# A minibinder against a DUF1638 domain-containing protein

A phenylalanine on one of the target's helices stood out at this site, with leucine, isoleucine and methionine side chains of the starting binder gathered around its ring. The target was a DUF1638 domain-containing protein from Pseudomonadota, and the binder was a helical miniprotein of 70 residues. All structures and effects on binding were computed, and none was measured.

Target sequence: MSIAESSSLLVIACGALAREIEWLRRNNDWQSVSVKCLDAELHNRPEKIPEKLDAVIAENHNQFDQIFVAYGDCGTGGGIDKVLARWNLERLPGAHCYAFYATEARFNALADAEPGTFYLTDFLVRHFDRLVVRGLKLDRHPQLLQEFFGHYRRVVYLAQQDDEQLQLAARRAADYLGLRFETLTTGMGELGQHLERQVINLQHASGAHHAAH

Starting binder: MTLQEIMKLMKKAVKAGDLEELERVRKKFQEYSKEEMKKKKDEDELYSVLLLYIIMERKFDYYLKALKKQ

A model of the two together, with the target as the first chain:
Amino acid sequence: MSIAESSSLLVIACGALAREIEWLRRNNDWQSVSVKCLDAELHNRPEKIPEKLDAVIAENHNQFDQIFVAYGDCGTGGGIDKVLARWNLERLPGAHCYAFYATEARFNALADAEPGTFYLTDFLVRHFDRLVVRGLKLDRHPQLLQEFFGHYRRVVYLAQQDDEQLQLAARRAADYLGLRFETLTTGMGELGQHLERQVINLQHASGAHHAAH
Amino acid sequence: MTLQEIMKLMKKAVKAGDLEELERVRKKFQEYSKEEMKKKKDEDELYSVLLLYIIMERKFDYYLKALKKQ
């Protein structure tokens, strides 16, 4: 009897990216992809991220054909990269969370052209009032707007979706901050490209077993 | 040390053109951020602390670069 083997990918992601990766999984129908977010308590202890990542990889290494790590450096000083080297695993290139949504070359060009850029993503646009306005207490202390954003010159909205309502919300966020508004439709950028390559590799492995079905 | 005290020290260091003091204040802000991360337990509060960290680090970097060009 020939047993059909399914190829599987585990994506280990930070909380900021996990929701966006799940969106990609659902909208591209990547049934062989699982997403795991590390323990929420690691937000309080960033120095423990490499240790916990190592443990999650060790627990799952034999259960998945591939593991992909969607983490930036997250203030670990290269600690995540040392763990990945031990397991011969990949992570997305780039030091900044925002580089995951644009190619690193495009992000560096944006940053070089105007260092005073505040970046928005679909996630931050959806939650702008909660995380930026109330989270930074700009509603209670309006003078903080100038203190925090006075050296910024523009907002660049790195749009993952072609969504008119998100574009309008992003423009309102820029207006609230008193900044020039620009938008760039990135899709999921390098994150999406890397995940897509991992899924294609899985499909080729599954295709090798498909005829035994 | 409060964030308001840190910001006052930053403005004072910038006005004085004092690179060494500005670097010292940057380190105080980094310690403030670490302590705030220890206090915050829900994901939204932590996200806002990290967002503030990013904003203020860019502000320090801007001022440091401007003073080094003088």

That phenylalanine, target F148, met L3 and M7 from the binder's first helix and L52, I55 and M56 from its third. The third helix also lay along target F118, F123, L131 and H151. Each design was built on, and compared with, the best binder up to that point, called the reference.

## Design 1: R58→L + Y63→L

Both mutations placed leucine on the binder's third helix. R58 had hydrogen-bonded to the backbone of target T117 and rested against target Y152, while Y63 had no consistent partner. The predicted effect of the pair on binding was neutral, and the starting binder remained the reference.

In a shifted pose, binder L58 only grazed T117 and Y152, L63 reached target H151, and binder I55 gained a backbone hydrogen bond with Y152. These gains may have offset the loss of the arginine's contacts.

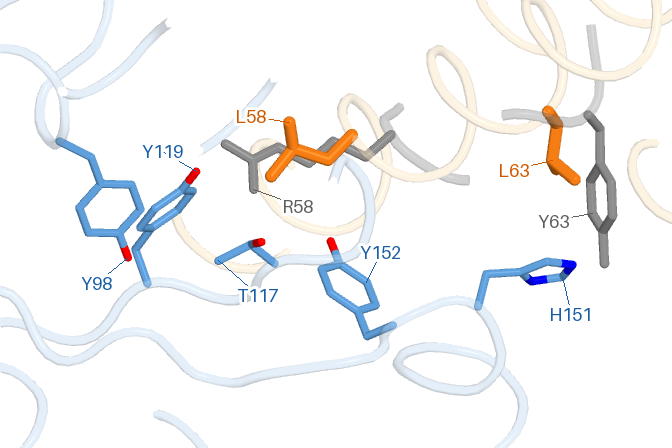
Binder R58→L + Y63→L near target T117, H151 and Y152, with old side chains in gray, new ones in orange and target residues in blue. Each close-up shows one of several predicted models, with close polar atoms joined by dashes; the text goes by what most predictions agree on, which may be fewer bonds.

## Design 2: L46→V + K59→R

On the third helix, binder L46 had touched target H43, and binder K59 had lain against target H151 while hydrogen-bonding to the backbone of target E147. Against the target, the L46→V + K59→R form was predicted to perform worse than the reference, and it was dropped.

The binder could not be placed reliably, so no contacts explained the result. Valine suits helices less well than leucine, and arginine bonds with a different geometry from lysine, so either mutation could have contributed.

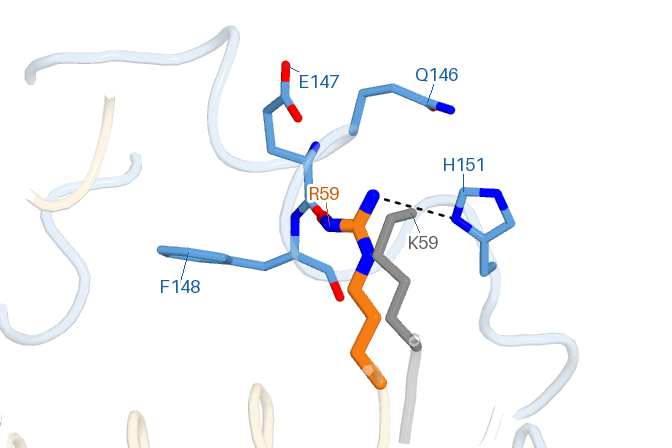
Binder K59→R beside target Q146, E147, F148 and H151.

## Design 3: K40→R + Y62→F

Binder K40 sat in a loop with no lasting hold on the target, and Y62, on the third helix, leaned on target H151. By the prediction, K40→R + Y62→F probably made no difference to binding, and neither mutation was kept.

The pose moved, with R40 just brushing target Q66 and F62 still against H151. That contact appeared to need no tyrosine hydroxyl.

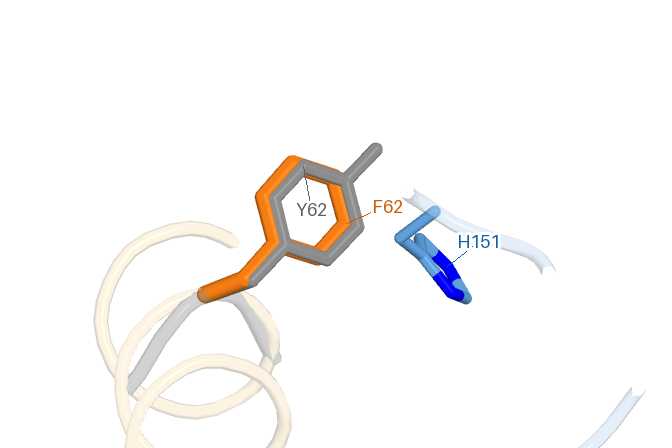
Binder Y62→F at target H151, with the old binder overlaid on the new pose.

## Design 4: L50→H

Binder L50, on the third helix, had made no regular contact with the target. In the modelled complex, the L50→H variant's engagement with the target likely intensified, and it became the reference.

The binder settled into a different pose, where H50 lay against target G15, A16 and A40 and hydrogen-bonded to the A16 backbone. Binder K59 stopped packing against target H151. Small residues leave their backbone accessible, and histidine can bond to it where leucine cannot. This may explain the gain, although the change of pose could also have mattered.

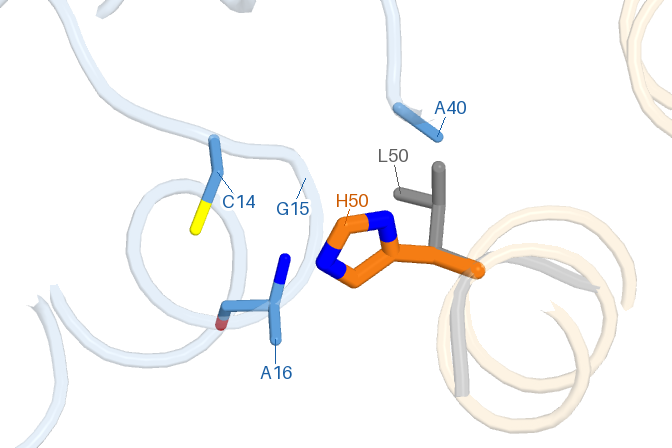
Binder L50→H near target G15, A16 and A40, with the old binder overlaid on the new pose.

## Design 5: E43→I

In the new reference, binder E43, early in the third helix, formed salt bridges with target R19 and R26. As for E43→I, this binder was computed to hold the target more loosely, and the mutation was set aside.

I43 touched target A40, while binder L51 left target F118 and V132 for L124. A small hydrophobic contact was probably poor compensation for the lost charge pairing.

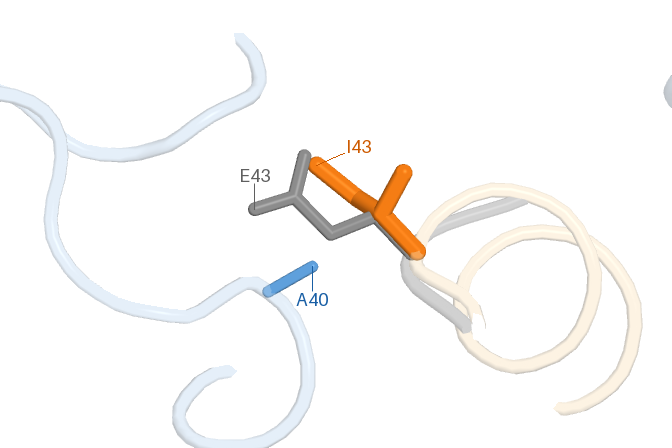
Binder E43→I beside target A40, with the old binder superposed on the new pose.

## Design 6: E43→M + R58→F

Binder E43, paired with target R19 and R26, became methionine, and binder R58, which rested on target Y152, became phenylalanine. With both engineered into the binder, the target was expected to find it a tighter partner. This design became the reference, carrying H50, M43 and F58.

M43 found no stable partner, but F58 nestled among target loop residues P115, G116, H151 and Y152. Proline, glycine and neighboring rings offer good surfaces for a flat aromatic side chain, making F58 the likelier source of the gain, though it was never tested alone. Binder K59 lost a hydrogen bond to H151. Binder L51 changed partners just as in design 5, so that switch alone could not account for either outcome.

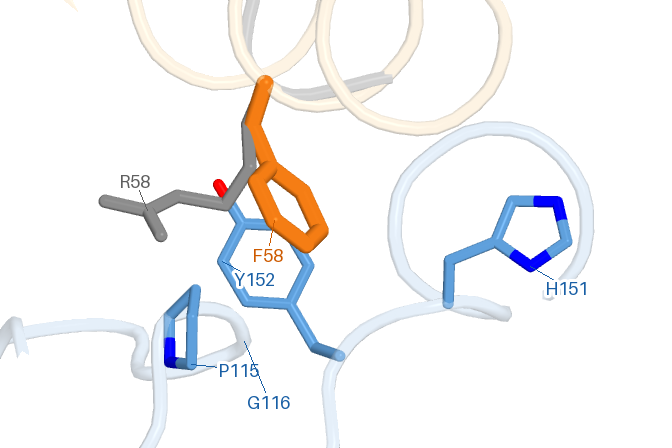
Binder R58→F among target P115, G116, H151 and Y152, with the old binder superposed on the new pose.

## Design 7: K41→T + H50→W

Binder K41, in a loop, had no persistent target contact, and in this reference H50 no longer had one either. The computed effect of K41→T + H50→W on binding was neutral, so the reference stood.

T41 remained free, and W50 reached target Y98. There seemed to be room for a large ring at position 50, but the added contact brought no evident benefit in this pairing.

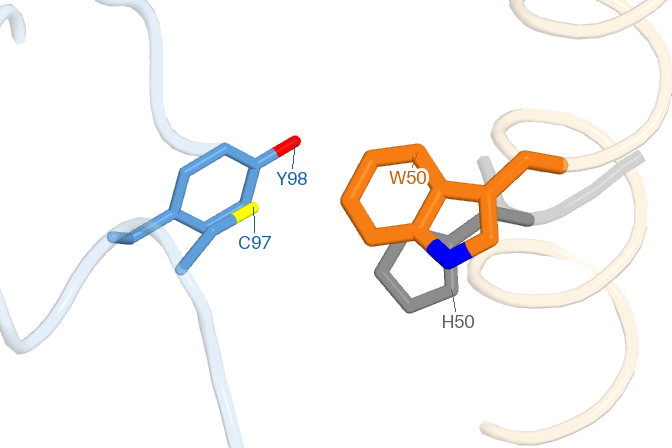
Binder H50→W near target C97 and Y98.

## Design 8: M7→R + S48→Y

Binder M7, on the first helix, had lain against target E147 and F148. Binder S48, on the third, had sat against target G135 and hydrogen-bonded to the backbone of target L131. Against the target, the doubly mutated form performed worse than the reference in the prediction and was not retained.

R7 formed a salt bridge with E147 but did not touch F148, and binder L3 lost that ring too. Y48 met target G135 and L136 without making the backbone bond, and binder L51 moved from target L124 to F118, V132 and L136. Uncovering F148, adding bulk at position 48, or both may have outweighed the new charge pair.

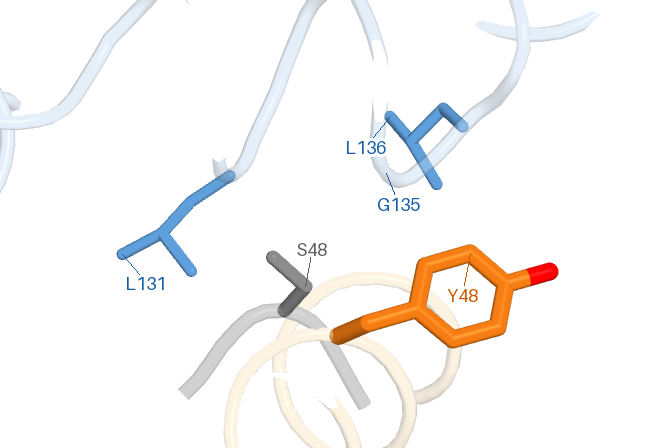
Binder S48→Y beside target L131, G135 and L136.

## Design 9: S48→N

Asparagine replaced the binder serine that bonded to the target L131 backbone and touched target G135. As modelled, S48→N probably left binding unchanged, and serine was kept.

N48 reproduced both interactions, suggesting that another compact polar residue could do the same job. Binder L51 lost its contact with target L124 at no apparent cost.

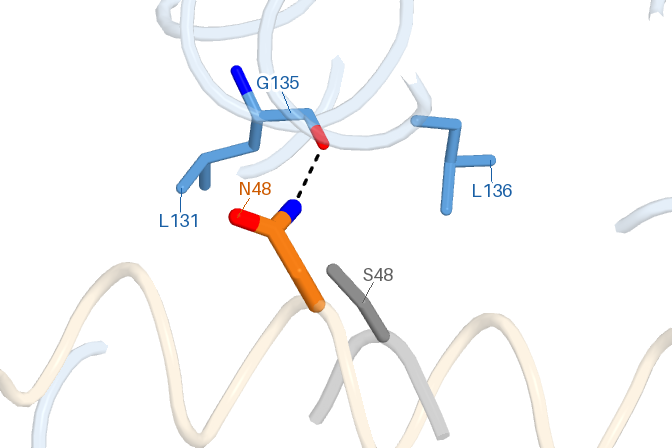
Binder S48→N beside target L131, G135 and L136.

## Design 10: S48→W

The same binder serine, facing target L131 and G135, became tryptophan. The S48→W variant's predicted engagement with the target faded, and the reference was unchanged.

W48 touched both residues, but its hydrogen bond went to the backbone of G135 instead of L131. Together with the tyrosine and asparagine designs, this suggested that the spot suited a small side chain able to keep the L131 bond.

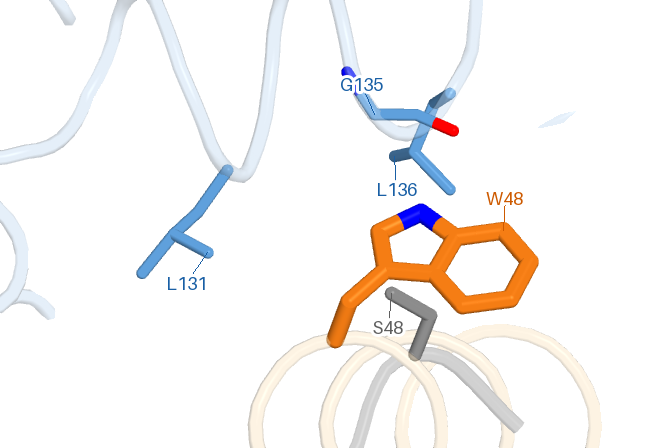
Binder S48→W beside target L131, G135 and L136.

## Design 11: M37→D + K41→T

Neither binder M37, on the second helix, nor the loop residue K41 had consistently touched the target. Regarding M37→D + K41→T, the binder was predicted to hold the target much as the reference did, and the pair was not carried forward.

T41 again had no partner, while D37 came up against target E41. Neighboring negative charges usually repel, but solvent may have screened them at this edge of the interface.

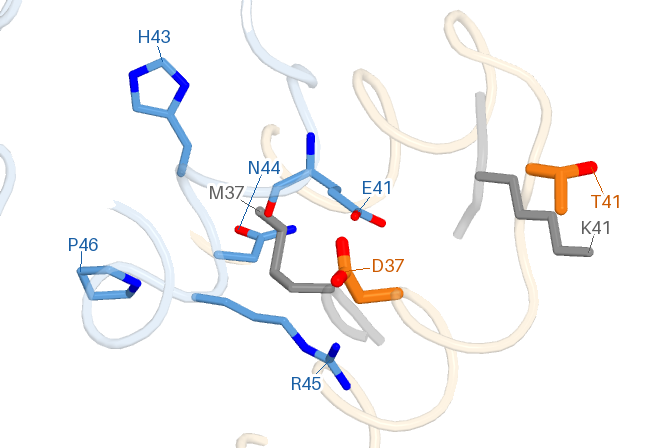
Binder M37→D + K41→T near target E41, H43, N44, R45 and P46.

## Design 12: Y47→Q

Binder Y47, on the third helix, had fitted among target A16, F123, L124 and L131. With Y47→Q built in, the target was expected to find the binder a far looser partner, so tyrosine stayed.

Q47 still touched F123 and L131 but lost A16 and L124. A flexible polar amide probably could not fill this hydrophobic patch as the broad aromatic ring had.

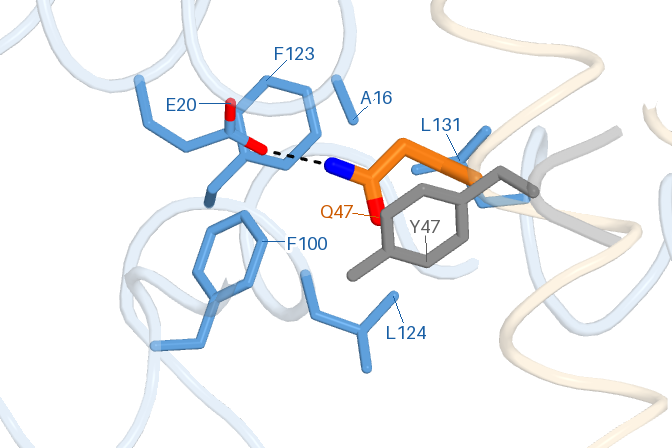
Binder Y47→Q among target A16, F123, L124 and L131.

## Design 13: L3→Y

Binder L3, near the start of the first helix, had rested on target F148. The modelled effect of L3→Y was unfavorable for binding, and leucine was retained.

Y3 still met F148, but binder M7 no longer did. The larger ring may have disturbed the way these neighbors shared the phenylalanine.

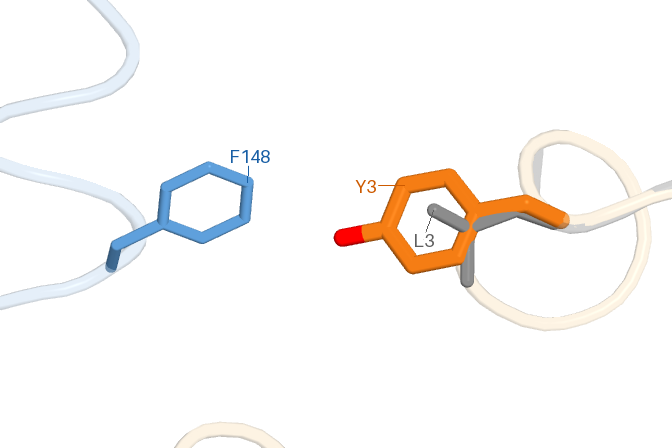
Binder L3→Y at target F148, with the old binder overlaid on the new pose.

## Design 14: I55→F

Binder I55, midway along the third helix, had been surrounded by target F118, F148, F149 and Y152. Against the target, the I55→F form was computed to perform far worse than the reference and was discarded.

No dependable pose emerged, leaving the new contacts unknown. A plausible reading was that isoleucine already filled this aromatic pocket and phenylalanine was too large for it.

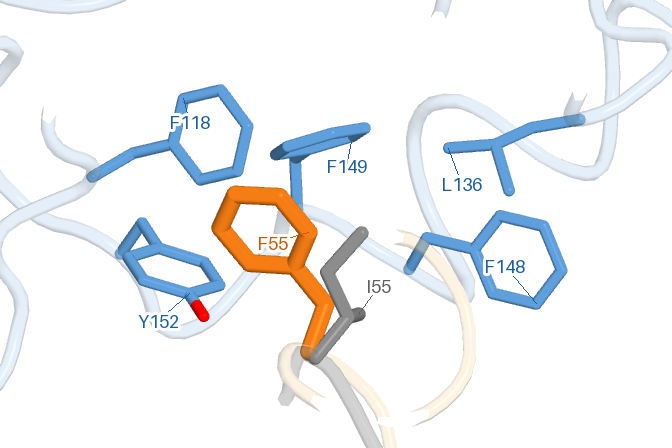
Binder I55→F among target F118, F148, F149 and Y152, with the variant placed on the earlier design's pose.

## Design 15: L51→W + F58→I

On the third helix, binder L51 had touched target L124, and binder F58 had lain among target P115, G116, H151 and Y152. According to the prediction, L51→W + F58→I probably impaired binding severely, and neither mutation was adopted.

The complex was too uncertain for its contacts to be read. Tryptophan may have crowded the middle of the interface, and isoleucine may have covered the target loops poorly, but their effects could not be separated.

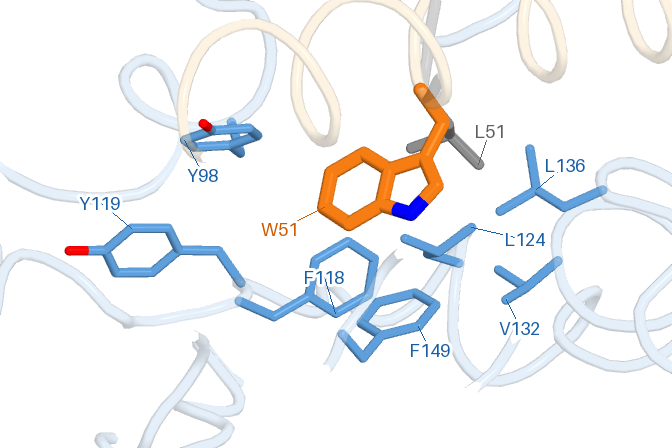
Binder L51→W near target F118, L124, V132 and L136, with the variant placed on the earlier design's pose.

## The resulting binder: E43→M + L50→H + R58→F

Design 6 was the best overall. It was predicted to bind far better than the starting binder, and its interface was modelled with confidence.

Final binder: MTLQEIMKLMKKAVKAGDLEELERVRKKFQEYSKEEMKKKKDMDELYSVHLLYIIMEFKFDYYLKALKKQ

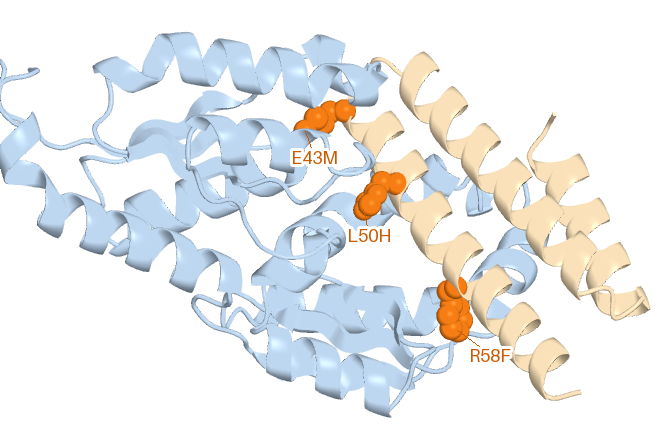
The whole final complex, with the target in pale blue, the binder in pale orange and the side chains that differ from the start as orange spheres.

## What this target wanted from a binder

The predictions favored a largely hydrophobic face on the binder's third helix. Its clearest features were an aromatic ring at 47 against target A16, F123, L124 and L131, and a compact aliphatic residue at 55 among target F118, F148, F149 and Y152. Phenylalanine at 58 appeared to suit the target loops around P115 and H151, though that evidence came from paired mutations. Binder L3, M7, L52 and M56 covered target F148, while binder L51 and I54 met target L124 and Y98, respectively.

Around this core, the predictions favored serine or asparagine at binder position 48, bonded to the target L131 backbone. The best design also had salt bridges from binder K11 to target E147 and from binder D44 to target R130, a bond from binder K59 to the E147 backbone, and binder Y62 and Y63 against target H151. Histidine at binder position 50 helped when introduced, although its contacts did not persist.

The mutations most clearly disfavored were glutamine at binder position 47 and phenylalanine at 55, along with the pair L51→W + F58→I. Smaller predicted losses came with tyrosine at 3, tryptophan at 48, isoleucine in place of glutamate at 43, and the pairs L46→V + K59→R and M7→R + S48→Y. Designs that altered the outlying binder positions 37, 40 and 41 left predicted binding about the same.